Predicted effects of successive mutations in a nanobody against acyl carrier protein

The target was acyl carrier protein, a small, acidic, helical protein that carries growing fatty acid chains on a prosthetic group attached to a conserved serine. The binder was a nanobody of 126 residues. Residues in both proteins are numbered sequentially along the chains shown, not by an antibody numbering scheme.

Target sequence: MSDIADRVKNIVVEHLGVDADKVVEGASFIDDLGADSLDTVELVMAFEEEFGVEIPDDAAEKILTVKDAVSFLEESAS
Starting nanobody sequence: QVQLVESGGGLVQAGGSLRLSCAVSGRTDSIKRIGWFRQAPGKEREFVATILVRFDRPLYADSVKGRFTISRDTAKNMVFLQMNSLKIEDTALYYCAVKLRGVPGYGDPARSTYYWGQGTQVTVSS

The modelled site on the target centered on the helix that follows S37, the conserved serine. This helix offered a greasy strip, L38, V41, M45 and A46, flanked by the acids D39, E42, E48 and E49. The end of an earlier helix added E14, H15 and L16, and nearby loops added G17, G34 and D36. The starting nanobody met this surface with all three CDRs. In CDR1, K32 and R33 formed salt bridges with the target's acids. In CDR2, L52, F55 and L59 covered the greasy strip, while R54 paired with E14 and E49. In CDR3, K99 paired with D36 and D39. F47, from the framework, rested on L38.

Structures and effects alike were computed by a structure prediction model judging the interface, and no experiment has confirmed them. At each step, mutations were made in the best design so far and compared with it.

Step 1 combined L52->F in CDR2 with L100->E in CDR3. Looking at the pair, the predicted binding verdict was favorable. L52 had touched E42 and M45 on the target; F52 kept both and also reached L38 and V41. The larger aromatic ring probably covered more of the greasy strip. Residue 100 had no steady target contact before or after, and its share was not separated. Both mutations were carried forward.

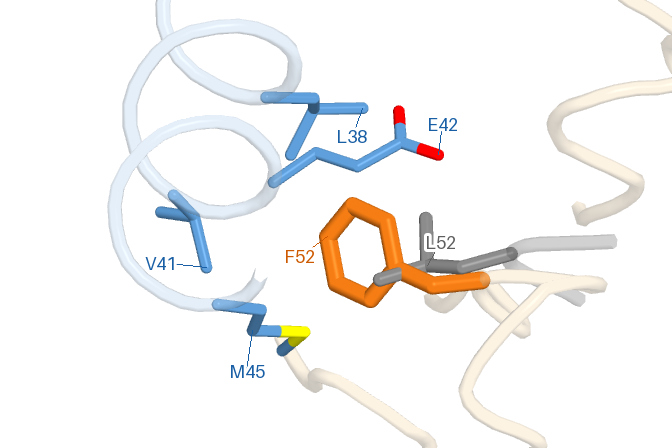
L52->F in close-up, with the old side chain gray, the new one orange and target residues L38, V41, E42 and M45 blue. Each close-up shows one of several predicted models, with close polar atoms joined by dashes; some don't hold up in repeat predictions, and the text doesn't count them.

Step 2 combined F55->R in CDR2 with Y106->F in CDR3. Summed up in a word, the pair was predicted to be worse. F55 had rested on E42, M45, A46 and E49 of the target; R55 kept only E49, through a salt bridge. R54 lost its own salt bridge with E49, while R57 gained one. One likely reason is that a charged side chain could not replace the greasy cover. F106 shifted its contacts from D31, D32 and L33 toward G34 and A35. The pair was set aside.

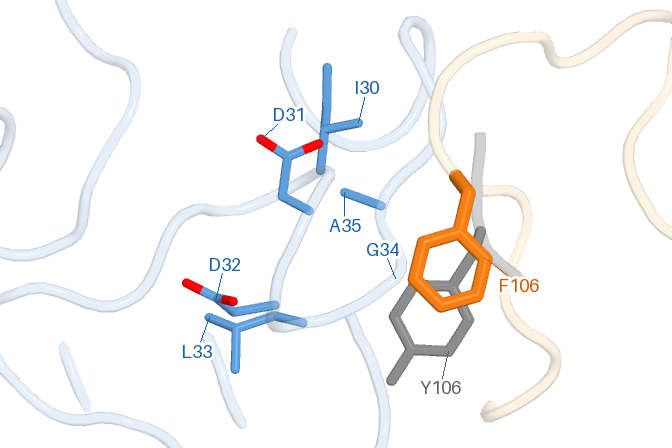
Y106->F in close-up, with target residues I30, D31, D32, L33, G34 and A35.

Step 3 was T113->Y in CDR3. For this mutation, the model expected binding to hold at about the same level. T113 had no steady contact with the target, whereas Y113 lay against L38. Elsewhere, K99 lost its salt bridge with D36, so the new aromatic contact may have been offset by the lost charge pair. The best design so far stayed as it was.

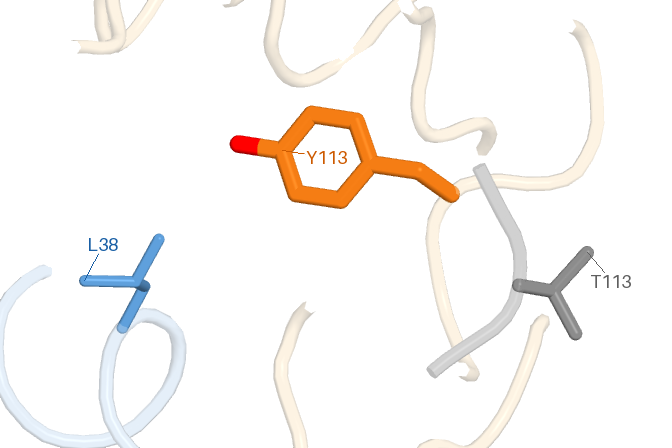
T113->Y in close-up, with target residue L38.

Step 4 was G107->R in CDR3. With it in the binder, predicted affinity for the target held roughly level. G107 had made only slight contact with I30, A35, D36 and S37. R107 rested on I30, formed a salt bridge with D31 and kept a backbone hydrogen bond with S37. The added charge pair suits an acidic target, yet the contacts do not explain why it brought no predicted gain. The mutation was not kept.

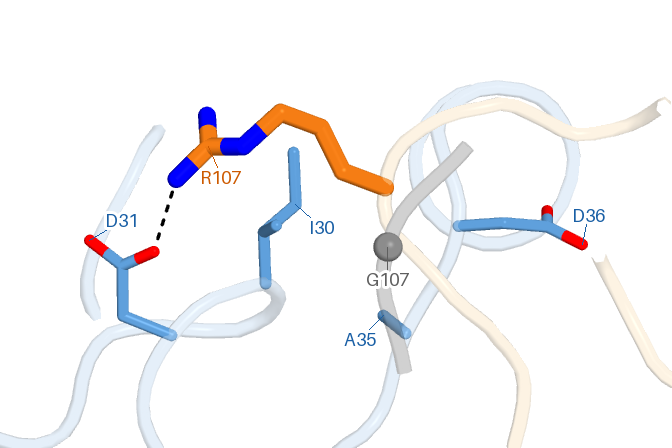
G107->R in close-up, with target residues I30, D31, A35 and D36.

Step 5 was R33->D in CDR1. Relative to the best design so far, it was predicted to make an equivalent binder. R33 had formed salt bridges with D36, D39 and E42 and rested on L38; D33 only grazed L38. An acid facing acids would normally be a poor match, but the predicted pose shifted, which may have eased the repulsion. R54 gained a hydrogen bond to H15. The mutation was not kept.

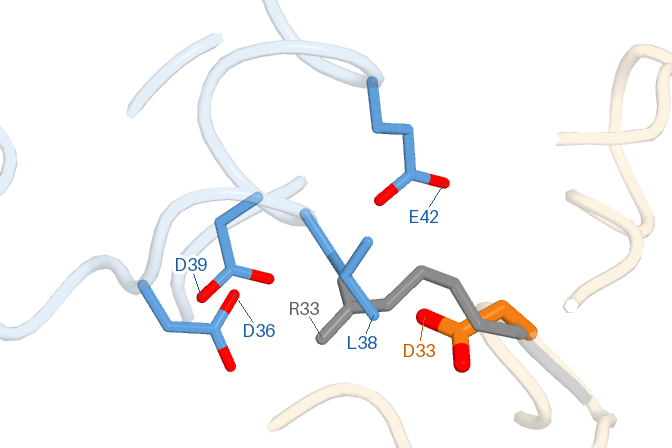
R33->D in close-up, with target residues D36, L38, D39 and E42.

Step 6 was R33->P, at the same CDR1 position. With it, the binder's predicted hold on the target loosened greatly. P33 had no steady target contact, and the pose shifted. K32 lost its hydrogen bond to the backbone of H15, and F52 lost L38. Proline is rigid, so it may have disturbed the loop that positions K32. The mutation was dropped.

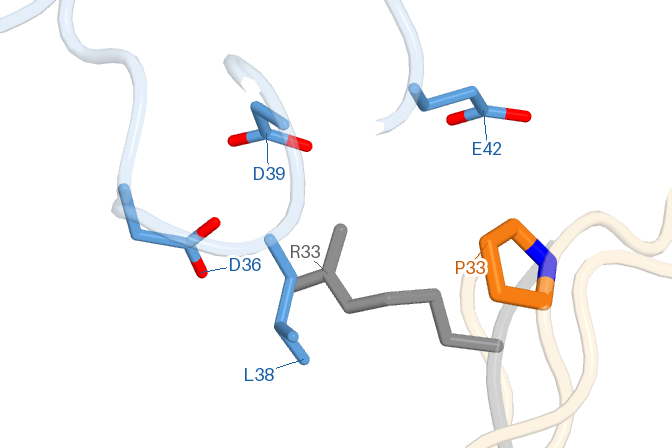
R33->P in close-up, with target residues D36, L38, D39 and E42.

Step 7 was R57->Q in CDR2. Looking at this mutation, the predicted binding verdict was neutral. Both R57 and Q57 rested on M45 of the target, and no other contact changed. The positive charge was lost, but R57 had held no steady salt bridge in this design, which fits the small effect. The best design so far was unchanged.

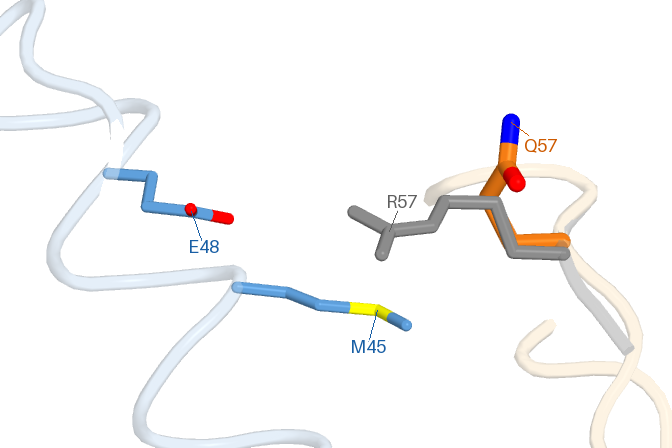
R57->Q in close-up, with target residues M45 and E48.

Step 8 was F52->N in CDR2. In a word, the prediction was much worse. F52 had covered L38, V41, E42 and M45; N52 only brushed E42. F55 also lost E42 and M45, and R54 lost its salt bridge with E49. A small polar side chain probably could not cover the greasy strip that the phenyl ring had filled. F52 was retained.

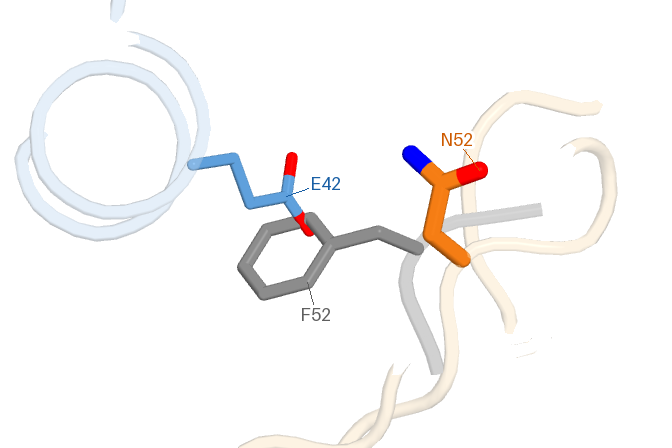
F52->N in close-up, with the old binder laid onto the new pose and target residue E42 drawn.

Step 9 combined F52->A in CDR2 with Y106->F in CDR3. For this pair, the model expected binding to hold about level. A52 kept only E42 of the four residues F52 had touched. F106 rested on D31 and G34 and formed a backbone hydrogen bond with G34. R33 gained a contact with E42, and P104 one with G34. These gains may have made up for the smaller side chain at 52, though the two mutations were not separated. Neither was carried forward.

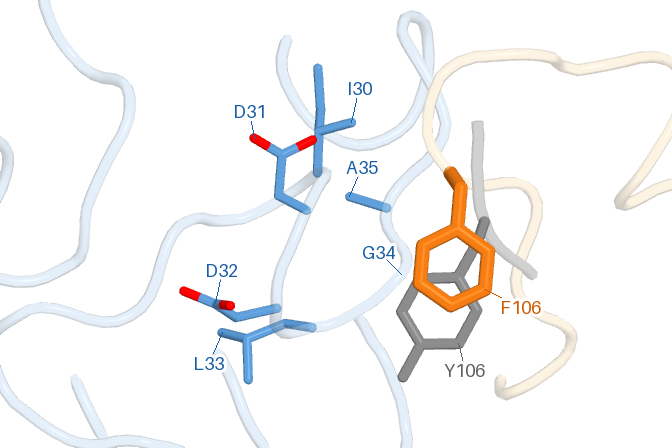
Y106->F in close-up, with target residues I30, D31, D32, L33, G34 and A35.

Step 10 combined R33->I in CDR1 with F52->K in CDR2. With both in the binder, predicted affinity for the target fell sharply. The model could not place the variant reliably, so its new contacts cannot be read. What was put at risk is clearer: the salt bridges of R33 with D36, D39 and E42, and the cover F52 gave to L38, V41 and M45. The step does not show which change mattered more. Both were dropped.

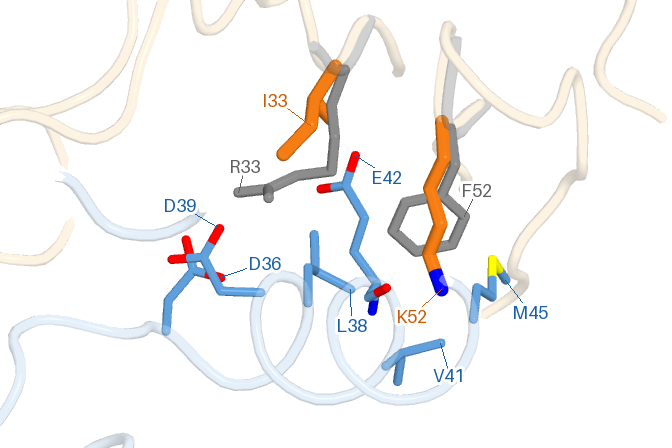
F52->K and R33->I in close-up, with the variant laid onto the earlier design's pose and target residues D36, L38, D39, V41, E42 and M45.

Step 11 combined R101->L and G107->D, both in CDR3. Relative to the best design so far, the pair was predicted to make a better binder of the target. L101 barely reached E14, and D107 had no steady contact. The pose shifted; K32 gained contact with E42, while F52 lost L38. These direct contacts do not explain the gain, and the two mutations were not separated. Both were carried forward.

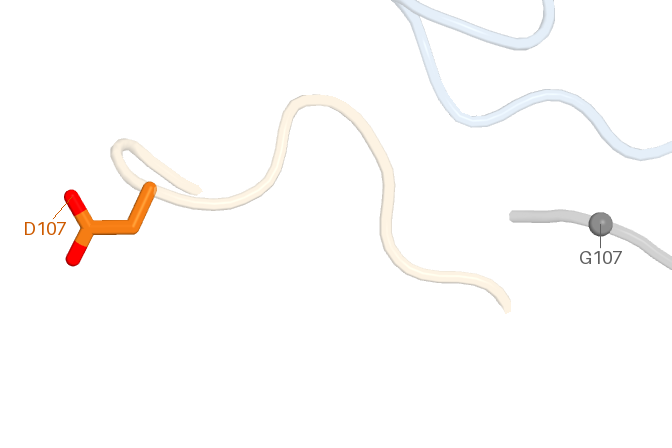
G107->D in close-up, with the old binder laid onto the new pose and no target residue close enough to be drawn.

Step 12 combined R54->D in CDR2 with Y106->F in CDR3. With the pair, the binder's predicted hold on the target was roughly unchanged. R54 had paired with E14 and E49 and rested on H15; D54 instead placed a like charge close to E42. Y106 had only grazed D19 and K22, and F106 made no steady contact. Losing two salt bridges would be expected to cost something, and the contacts do not show what compensated. The pair was not kept.

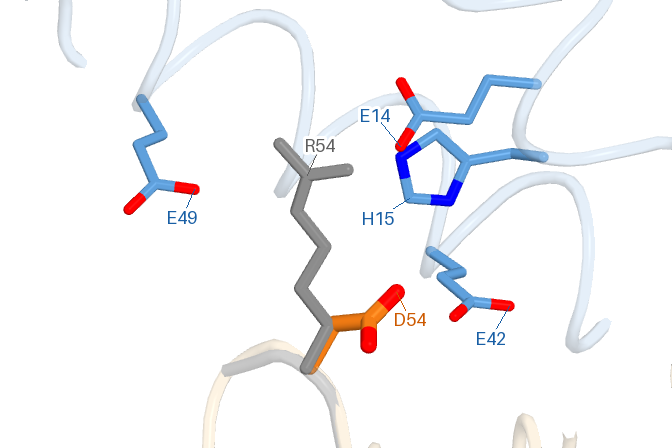
R54->D in close-up, with target residues E14, H15, E42 and E49.

Step 13 combined F52->M and R57->D, both in CDR2. Looking at the pair, the predicted binding verdict was strongly unfavorable. No reliable pose came back, so the new contacts are unknown. Before the change, F52 had covered V41, E42 and M45, and R57 had rested on M45 and paired with E48. An acid at 57 would probably be repelled by E48, but the share of each mutation remains open. Both were rejected.

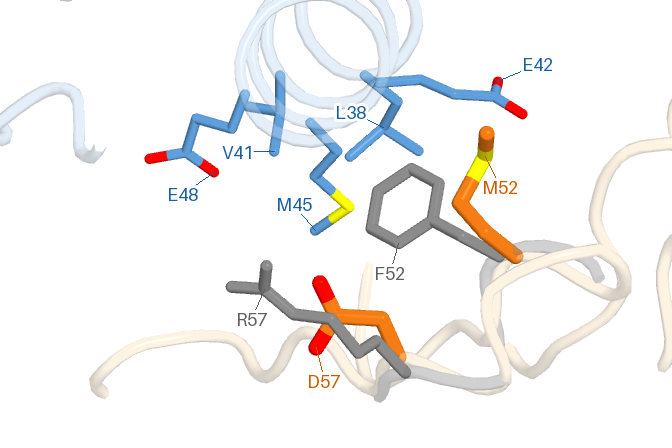
F52->M and R57->D in close-up, with the variant laid onto the earlier design's pose and target residues L38, V41, E42, M45 and E48.

Step 14 was R33->H in CDR1. In a word, the prediction was better. H33 gave up the salt bridges R33 had made with D36, D39 and E42 but kept its contact with L38. Elsewhere, F52 regained L38, and L101 settled against L16. The smaller aromatic ring may have let these greasy contacts form together. H33 was carried forward.

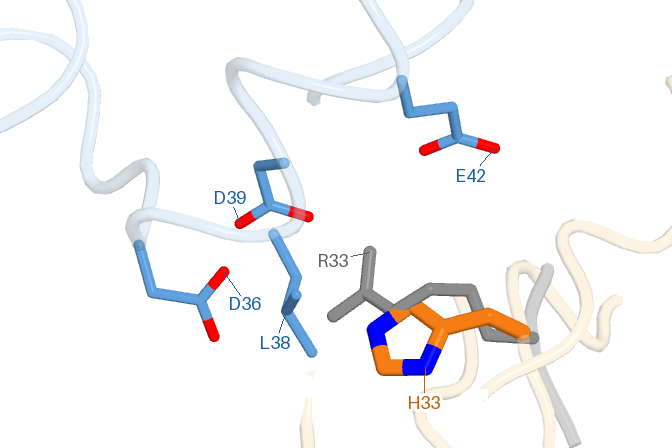
R33->H in close-up, with target residues D36, L38, D39 and E42.

Step 15 combined F52->A in CDR2 with R111->N in CDR3. For this pair, the model expected binding to fall sharply. It gave no reliable pose. F52 had covered L38, V41, E42 and M45, while R111 had only grazed L16 and G17. Alanine offers far less greasy surface than phenylalanine, which may have contributed, but this step does not isolate it. The best design so far stood.

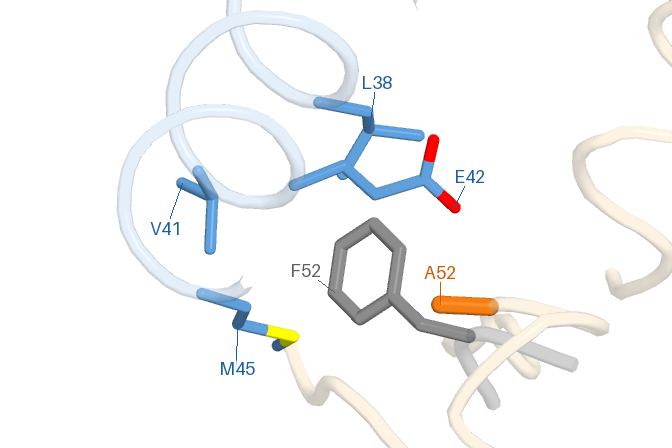
F52->A in close-up, with target residues L38, V41, E42 and M45.

Step 16 combined H33->Q in CDR1 with F55->N in CDR2. With both in the binder, predicted affinity for the target fell by a wide margin. Q33 exchanged the contact with L38 for hydrogen bonds to D39 and E42. F55 had covered H15, E42, M45, A46 and E49, whereas N55 only grazed M45. R57 also lost its salt bridge with E48. Both changes replaced aromatic cover with polar groups, a likely reason for the fall. Neither was kept.

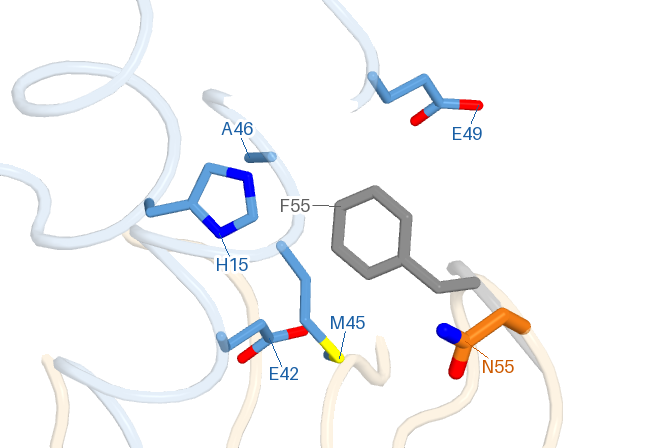
F55->N in close-up, with target residues H15, E42, M45, A46 and E49.

Step 17 combined K32->R in CDR1 with R111->L in CDR3. Relative to the best design so far, the pair was predicted to make a much poorer binder. R32 kept every contact of K32: the hydrogen bond to the backbone of H15, the salt bridges with D39 and E42, and the packing on E42. L111 lost the slight contact R111 had with L16 and G17. F55 lost E42, and L101 lost L16. These modest losses do not fully account for so large a fall. The pair was dropped.

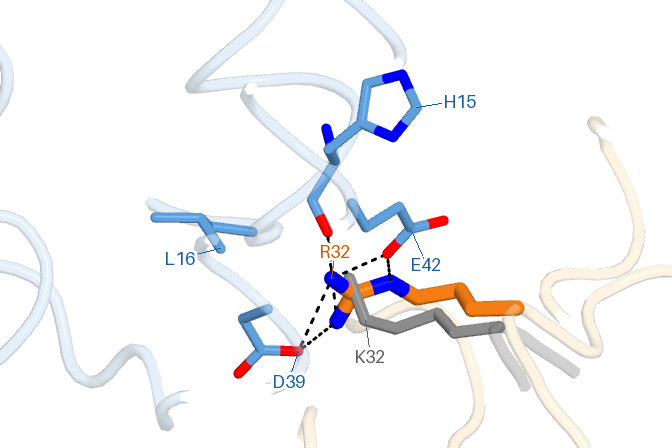
K32->R in close-up, with target residues H15, L16, D39 and E42.

Step 18 was R111->L alone. With it, the binder's predicted hold on the target was about unchanged. L111 again lacked the slight contact with L16 and G17, which evidently mattered little. Because this change alone was neutral, the fall in the previous step probably came from K32->R, or from the two acting together. R111 was retained.

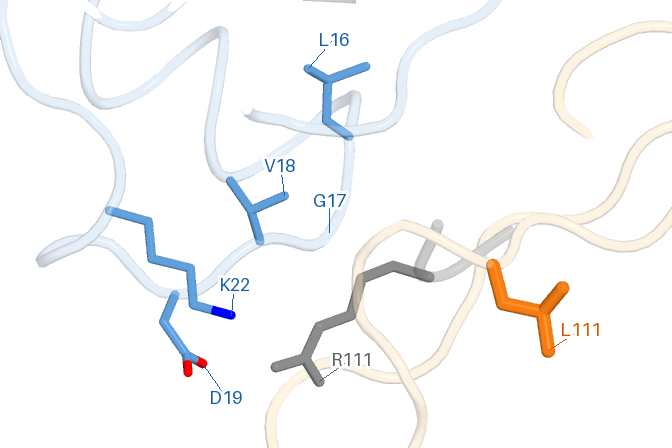
R111->L in close-up, with target residues L16, G17, V18, D19 and K22.

The best design overall was the one reached at step 14. It carried R33->H, L52->F, L100->E, R101->L and G107->D, and was predicted to bind far better than the starting nanobody.

Final nanobody sequence: QVQLVESGGGLVQAGGSLRLSCAVSGRTDSIKHIGWFRQAPGKEREFVATIFVRFDRPLYADSVKGRFTISRDTAKNMVFLQMNSLKIEDTALYYCAVKELGVPGYDDPARSTYYWGQGTQVTVSS

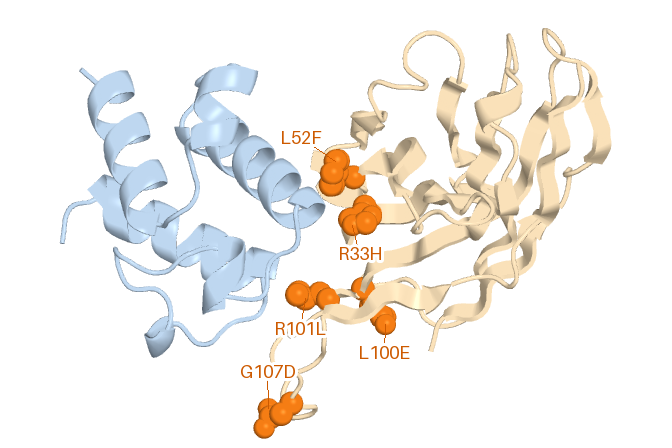
The whole final complex, with the target pale blue, the binder pale orange and the side chains that differ from the start as orange spheres.

Taken together, the predictions favor a binder that covers the target's greasy strip with aromatic side chains and meets the surrounding acids with a few well-placed positive charges. Position 52 carried much of the interface. Phenylalanine suited it, and asparagine alone was very costly; lysine and methionine also failed, though beside other mutations. Alanine was tolerated in one pairing and not in another. Position 55 also appeared to want phenylalanine, since arginine and asparagine both accompanied losses, again in pairs. Position 33 favored histidine over arginine, tolerated aspartate in an earlier design and did badly with proline. At position 32, lysine looked preferable to arginine, for reasons the contacts do not reveal.

K99 kept its salt bridges with D36 and D39 in the final model but was never varied. R54 also paired with acids, yet its replacement by aspartate, alongside Y106->F, was neutral, so not every visible salt bridge was essential. Glutamine was tolerated at 57, and leucine at 111. The benefits of E100, L101 and D107 were seen only in combinations. What the predictions advise against most clearly is proline at 33 and a small polar residue at 52.